Side-chain swaps in a nanobody against a VRR-NUC domain protein

The target, a VRR-NUC domain containing protein or one domain of it, had this sequence: MATLTDVVPTEHFEQREFVKWFRQTYHGVRIFAVPNGGARSIATAARLKAEGVCSGVPDLFIPAWKLWVEMKRQKGGVVSAEQKDWIAYLESVGYKTMVCKGAEDAKNKIMNLQQTS

The starting nanobody had this sequence: QVQLQESGGGLVQAGGSLRLSCVASGRTIRDDSVVWFRQAPGKERKFVAAILLSTTRYAESVKGRFTISRDNAKNTVHLQMNSLKPEDTAVYYCHSLDVRRPRAYWGKGTQVTVSS

Predicted complex (target, then binder):
Amino acid sequence: MATLTDVVPTEHFEQREFVKWFRQTYHGVRIFAVPNGGARSIATAARLKAEGVCSGVPDLFIPAWKLWVEMKRQKGGVVSAEQKDWIAYLESVGYKTMVCKGAEDAKNKIMNLQQTS
Amino acid sequence: QVQLQESGGGLVQAGGSLRLSCVASGRTIRDDSVVWFRQAPGKERKFVAAILLSTTRYAESVKGRFTISRDNAKNTVHLQMNSLKPEDTAVYYCHSLDVRRPRAYWGKGTQVTVSS
């Protein structure tokens, strides 16, 4: 049985820590979140869908780098079928994507961005 | 071939100063985000200071003691480190990132050792 100290941080916590670090480290590069998900009434969900909200859009976008970031918990995070579909589409039209298992994974991926041929 | 070369590290007594330089070749880094990171033995690399154009940012632990600057004519970024403490002991890495086409470049690092 896991103790309270063994609780895996939420996606919200990981995303918040990553955004704070990103804005400090690359303070001239803009990053913003697409507010996805959360429990909603049927009426609220229908209204947001009519306004253009789509399930599966990655959590964060960095416009200058054409880079979408999907944040997951360190453990137990699952990339949904909708998320996989959005990722494939975004890459097909020229964006880059990454799926990160927690803030430390995201930081490492960002710090090690390399040009491939 | 893009290269970043750090220099200016060494052994210094607590309270002393060092000036690190990061010289780039193979590309102009004037418009890059240039960041100093440091890594103590057994620890993760940690943010120290960043410069993009004229805007600077510092880790809280170094504010008021360290100053990042650039000399665009020499394609160089400096880190002036004053009032050094033993906890500043680390390998210091220069990191440059093209903010428009995210290509990350790293130097090989320079050792800074602050004795008590």

The site combined the target's stretch from Gln24 to Val29, where a helix runs into a loop, with its helical Trp65 and its C-terminal segment around Met111 and Leu113. The nanobody met it with all three CDRs and the framework residues Phe37, Phe47 and Trp106. Numbering is sequential along each chain and follows no antibody scheme.

All structures and binding outcomes here were computed, and none was measured. Each variant carried one or two swaps in the nanobody and was compared with the baseline, the best design up to that point.

The first variant changed Leu52 to Pro in CDR2, where the leucine lay against the target's Gly28. It lost heavily on predicted affinity and could not be placed reliably on the target. Proline lacks a backbone NH and restricts the chain, so it may have distorted CDR2.

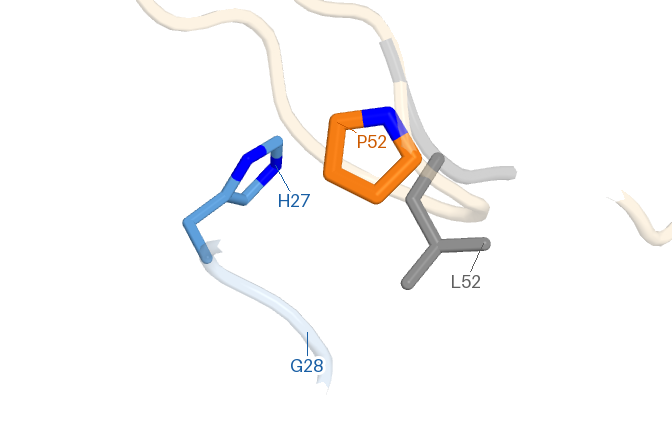
Leu52 to Pro, overlaid on the earlier pose near target His27 and Gly28, with the old side chain gray, the new one orange and target residues blue. Dashes in these pictures mark polar contacts in a single prediction; some don't hold up in repeat predictions, and the text doesn't count them.

Arg57 to His replaced a CDR2 side chain that rested on the target's His27. The swap reduced predicted binding, and the modelled arrangement became uncertain. A rigid ring may have fitted less easily than flexible arginine, but there were no dependable contacts to confirm this.

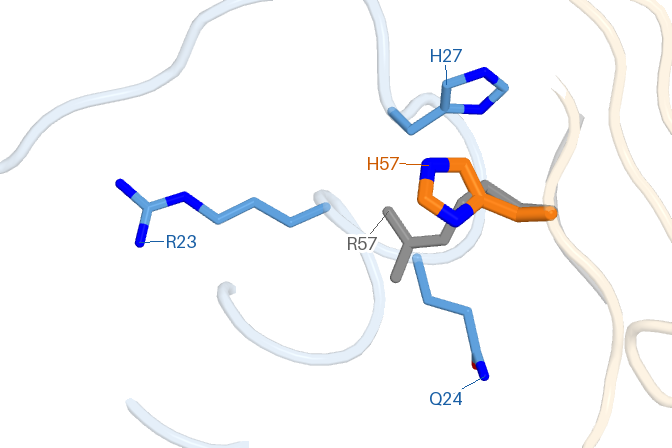
Arg57 to His, with target Arg23, Gln24 and His27.

Arg100 to Glu and Ala104 to Leu came together in CDR3. The arginine grazed the target's Ala64, while the alanine's backbone hydrogen-bonded to target Leu113 and Gln114. The pair made the nanobody much less sticky in the model, with no convincing docked position. The charge reversal, the branched leucine or both could have been responsible.

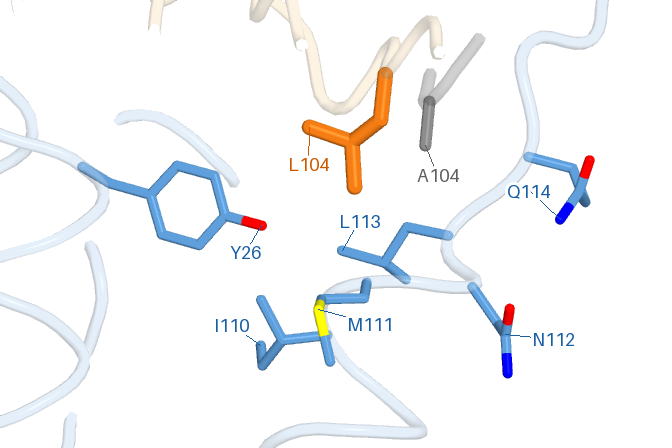
Ala104 to Leu, with target Tyr26 and the stretch from Ile110 to Gln114.

Ile51 to Leu altered a CDR2 residue that only brushed the target's His27. The variant fell behind the baseline on predicted affinity, and its placement was unreliable. So faint a contact did not explain the loss, though moving the side chain's branch point may have disturbed the nanobody's own packing.

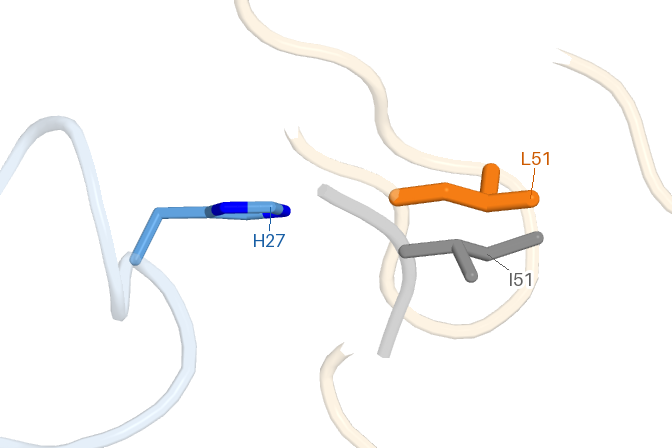
Ile51 to Leu, with target His27.

Ser33 to Gly in CDR1 was paired with Val99 to Gly in CDR3. The serine lightly touched target Thr25 and Tyr26, and the valine packed against target Val29 while its backbone hydrogen-bonded to target Trp65. Predicted binding dropped sharply, and no trustworthy complex emerged. Two glycines would remove packing surface and loosen both loops, although their separate effects were unknown.

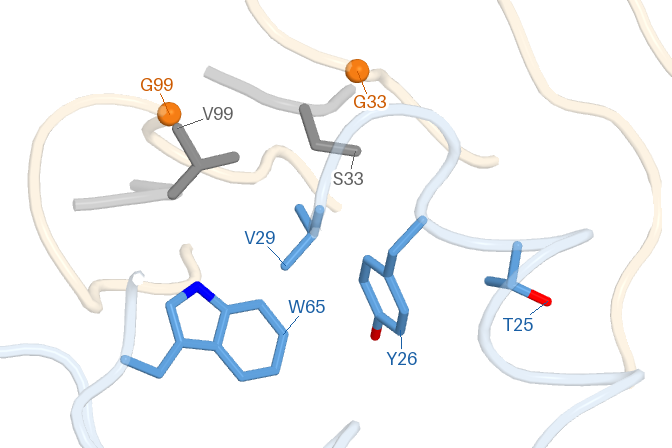
Ser33 to Gly and Val99 to Gly, with target Thr25, Tyr26, Val29 and Trp65.

Leu97 to Glu changed a CDR3 residue that lay against the target's Tyr26 and Trp65. The nanobody was predicted to be far less sticky, and its position on the target was left in doubt. Burying a carboxylate among aromatic rings probably cost more in lost hydration than it could repay.

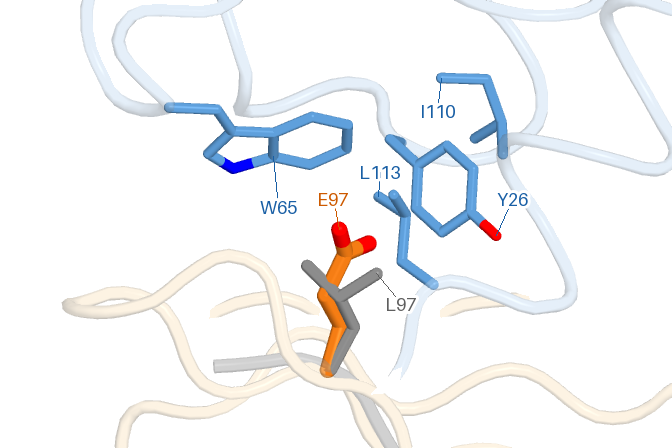
Leu97 to Glu, overlaid on the earlier pose with target Tyr26, Trp65, Ile110 and Leu113.

His95 to Val replaced a CDR3 residue that both packed against and hydrogen-bonded to the target's Tyr26. The variant lost by a wide margin on predicted affinity and had no well-defined binding mode. Valine is shorter and has no polar side-chain atoms, so it probably could not reproduce either interaction.

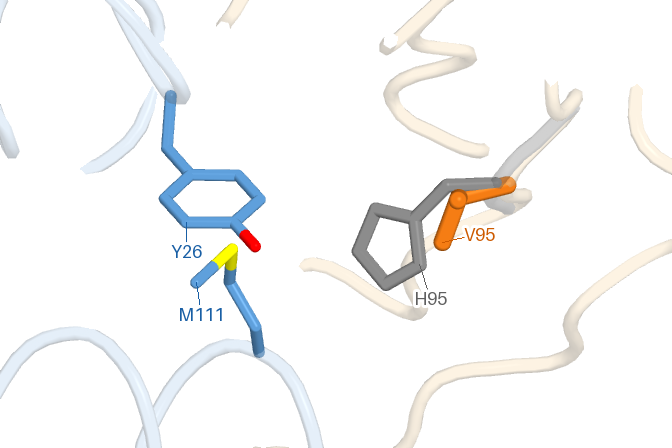
His95 to Val, overlaid on the earlier pose with target Tyr26 and Met111.

Arg57 to Asn returned to the residue resting on the target's His27. The swap improved predicted binding, and the variant became the baseline. Asn57 formed a hydrogen bond to the backbone of target Gln24 in place of the old contact. Since histidine had fared worse, shedding arginine was apparently not enough, and the small amide's fit to that backbone was the likelier reason.

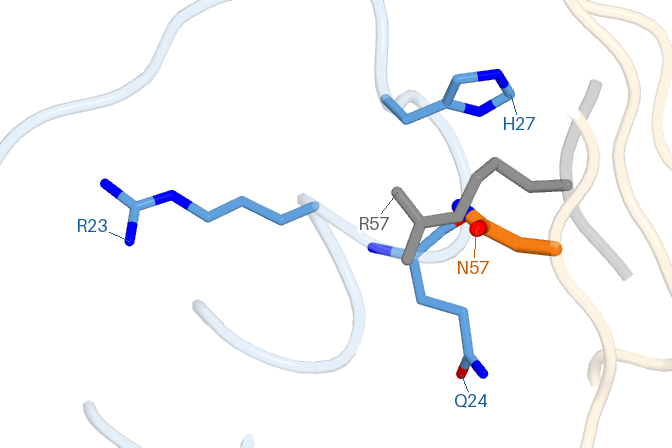
Arg57 to Asn, with target Arg23, Gln24 and His27.

Ala104 to Phe enlarged a residue that, in this baseline, only skimmed target Met111 and Leu113. It made the nanobody much stickier in the model and was carried forward. Phe104 packed against target Trp65, Leu113 and Gln114, and its backbone hydrogen-bonded to target Gln115. The nanobody's framework Arg45 also gained contact with target Met111. The flat ring probably covered a largely nonpolar patch beyond alanine's reach. Leucine had been tried here only alongside Glu100, so that variant was no clean comparison.

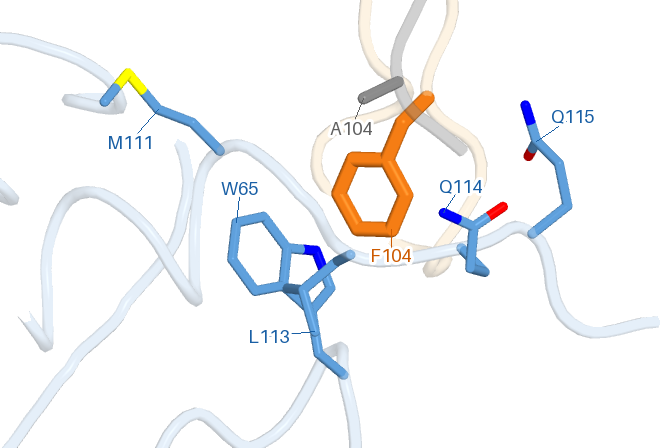
Ala104 to Phe, with target Trp65, Met111, Leu113, Gln114 and Gln115.

Arg101 to Ala shortened a CDR3 residue in glancing contact with target Ala64 and Trp65. The variant tied on predicted affinity and was not kept. Alanine touched the same residues just as lightly, and the nanobody's Glu44 gained contact with target Asn108. The arginine side chain evidently contributed little.

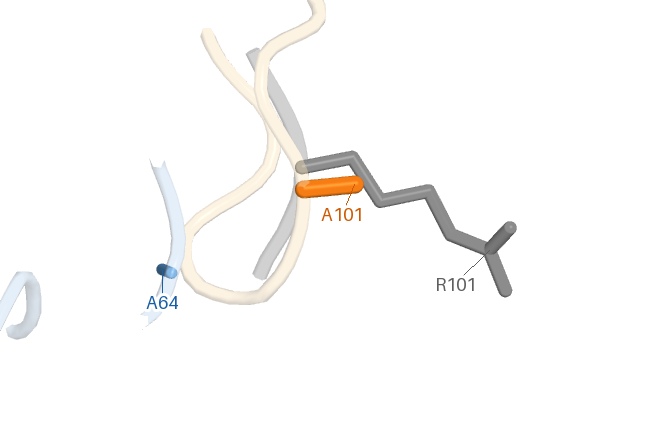
Arg101 to Ala, with target Ala64.

Ser33 to Tyr put a large ring where the serine brushed the target's Thr25. It greatly reduced predicted binding, and the complex could no longer be modelled with confidence. There was probably too little room for tyrosine against this target loop.

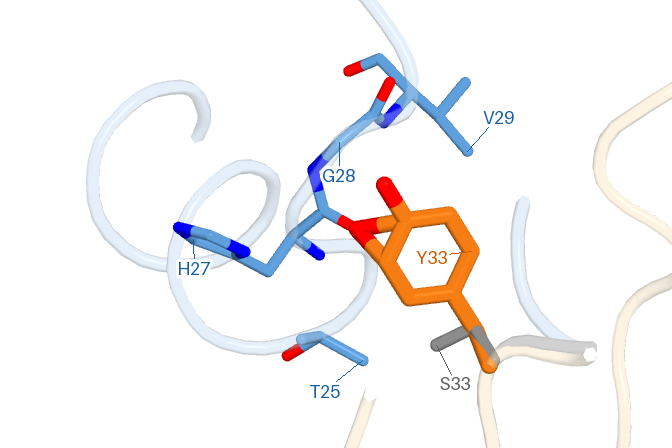
Ser33 to Tyr, with target Thr25, His27, Gly28 and Val29.

Ser33 to Thr was combined with Leu97 to Ala. The serine still grazed target Thr25, and the leucine packed against target Tyr26. The pair made the nanobody stickier in the model and became the baseline. Thr33 packed against target Tyr26 and hydrogen-bonded to the backbone of target His27, Ala97 kept the Tyr26 contact, and the backbone of nanobody Asp98 gained a hydrogen bond to target Trp65. Threonine offers a hydroxyl with little added bulk, and alanine, unlike glutamate, brings no charge to the aromatic patch. The smaller residue may also have let CDR3 settle closer, but neither swap could be credited alone.

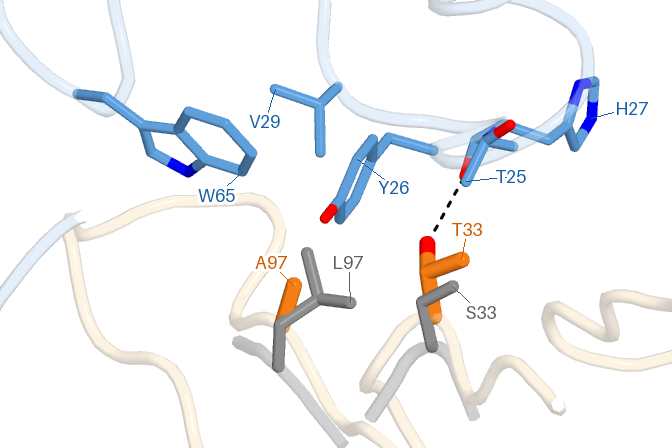
Ser33 to Thr and Leu97 to Ala, with target Thr25, Tyr26, His27, Val29 and Trp65.

Asp98 to Asn removed a charge from the residue whose backbone bonded to the target's Trp65. The variant drew level on predicted affinity, and the baseline stood. The bond survived, and nanobody Ala97 gained contact with the same tryptophan. An interaction made through the backbone presumably had little need of the charge.

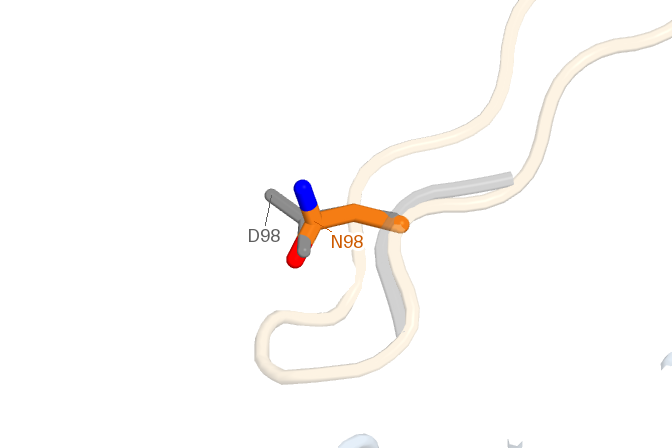
Asp98 to Asn, with no target residue close enough to be drawn.

Phe104 to Ala removed the ring lying against target Trp65, Leu113 and Gln114, at a residue whose backbone bonded to target Gln115. Predicted binding fell steeply, so phenylalanine stayed. Alanine retained only the Gln114 contact. This reversal supported the inference that the ring anchored CDR3, even with the later swaps present.

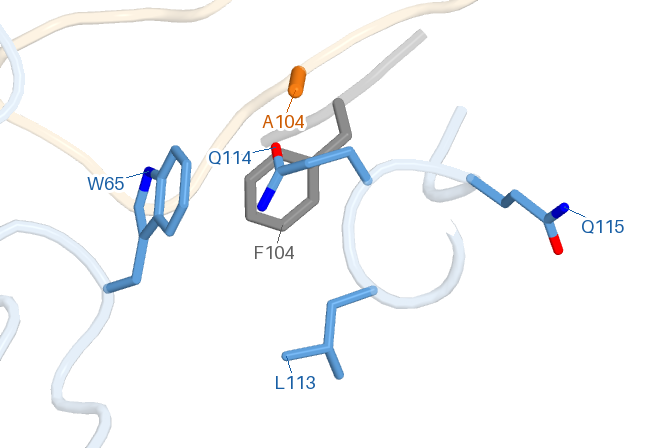
Phe104 to Ala, with target Trp65, Leu113, Gln114 and Gln115.

Tyr105 to Leu changed a CDR3 residue packed against the target's Gln115. The nanobody was predicted to be no more or less sticky, and tyrosine was retained. Leucine made only a faint contact with Gln115, suggesting that packing against this polar residue near the target's end was worth little.

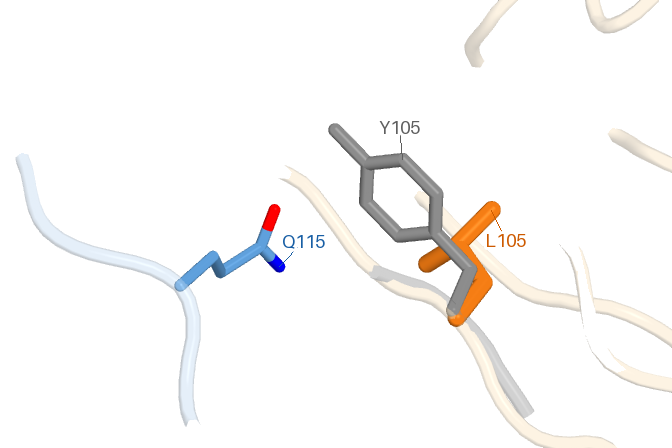
Tyr105 to Leu, with target Gln115.

Arg103 to Ser trimmed a CDR3 residue that skimmed target Gln115 and Thr116. The variant tied on predicted affinity and was set aside. Serine still brushed Gln115, and the arginine had probably pointed mostly into solvent.

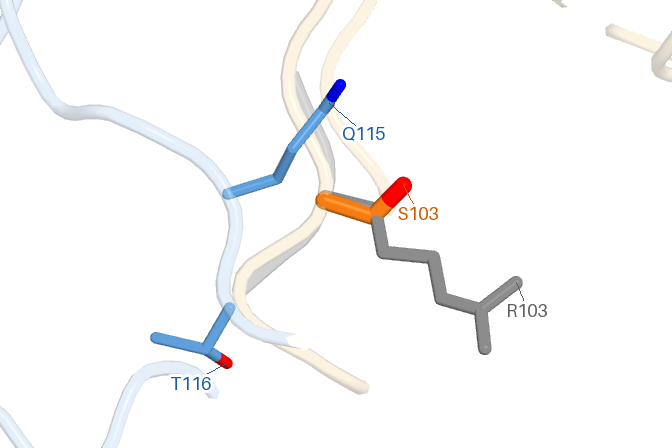
Arg103 to Ser, with target Gln115 and Thr116.

Leu52 to Tyr came with Arg103 to Tyr. The leucine now rested on target His27, and the arginine lightly touched target Gln115 and Thr116. Together they did essentially nothing to predicted binding, and neither was adopted. Tyr52 packed against target His27 and Gly28, while Tyr103 had no persistent contact. Position 52 seemed to accept a ring more readily than proline, although opposing effects of the two swaps could have cancelled.

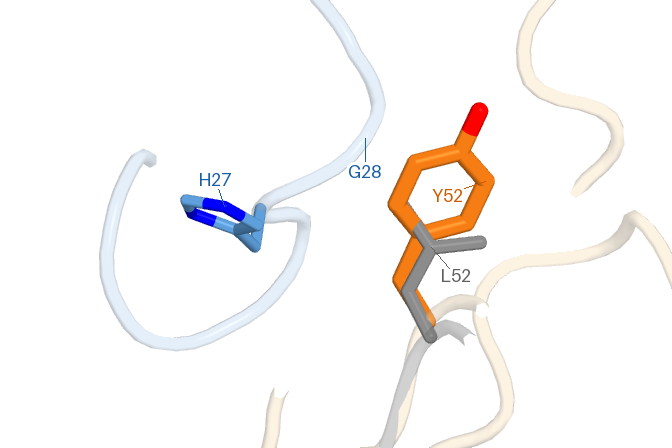
Leu52 to Tyr, with target His27 and Gly28.

Val99 to Phe was paired with Arg100 to Ser. The valine packed against target Gly28 and Val29, and the arginine grazed target Ala64. The pair left the nanobody far less sticky in the model. Phe99 kept the Gly28 contact but lost Val29, while Ser100 touched Ala64 as lightly as before. This pointed to a poor fit for the ring, but losing the arginine could also have mattered.

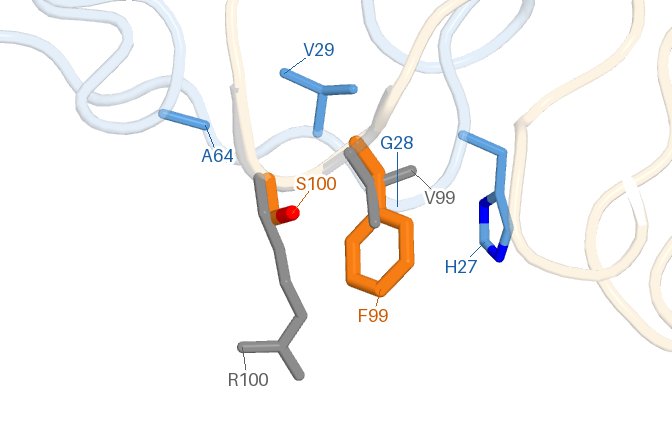
Val99 to Phe and Arg100 to Ser, with target His27, Gly28, Val29 and Ala64.

The best design overall carried Ser33 to Thr, Arg57 to Asn, Leu97 to Ala and Ala104 to Phe. It was predicted to bind far better than the starting nanobody, with a confidently modelled interface.

Its sequence was: QVQLQESGGGLVQAGGSLRLSCVASGRTIRDDTVVWFRQAPGKERKFVAAILLSTTNYAESVKGRFTISRDNAKNTVHLQMNSLKPEDTAVYYCHSADVRRPRFYWGKGTQVTVSS

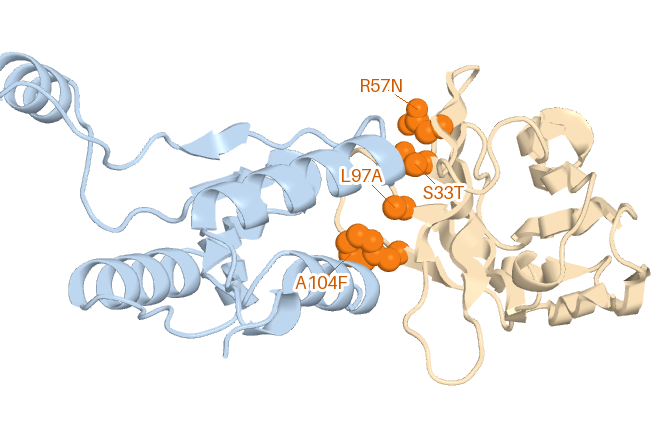
The whole final complex, with the target pale blue, the nanobody pale orange and the side chains that differ from the start as orange spheres.

For this target, the predictions favored an aromatic ring at nanobody position 104, covering target Trp65 and Leu113. Along the target's Gln24 to His27, they favored compact polar side chains that could hydrogen-bond: Asn57, His95 and, as part of a pair, Thr33. Small nonpolar residues suited positions 97 and 99, with Ala97 against target Tyr26 and Val99 against target Gly28 and Val29. The framework's Phe37, Arg45, Phe47 and Trp106, never varied, covered target Thr25, Met111 and their neighbors. The side chains at nanobody positions 98, 101, 103 and 105 accepted the swaps tried with little predicted effect.

The predictions disfavored bulk at nanobody position 33, leucine at 51, proline at 52, histidine at 57, valine at 95, a negative charge at 97 and alanine at 104. Replacing Val99 or Arg100 also came with large predicted losses, though always in paired swaps that left the cause uncertain.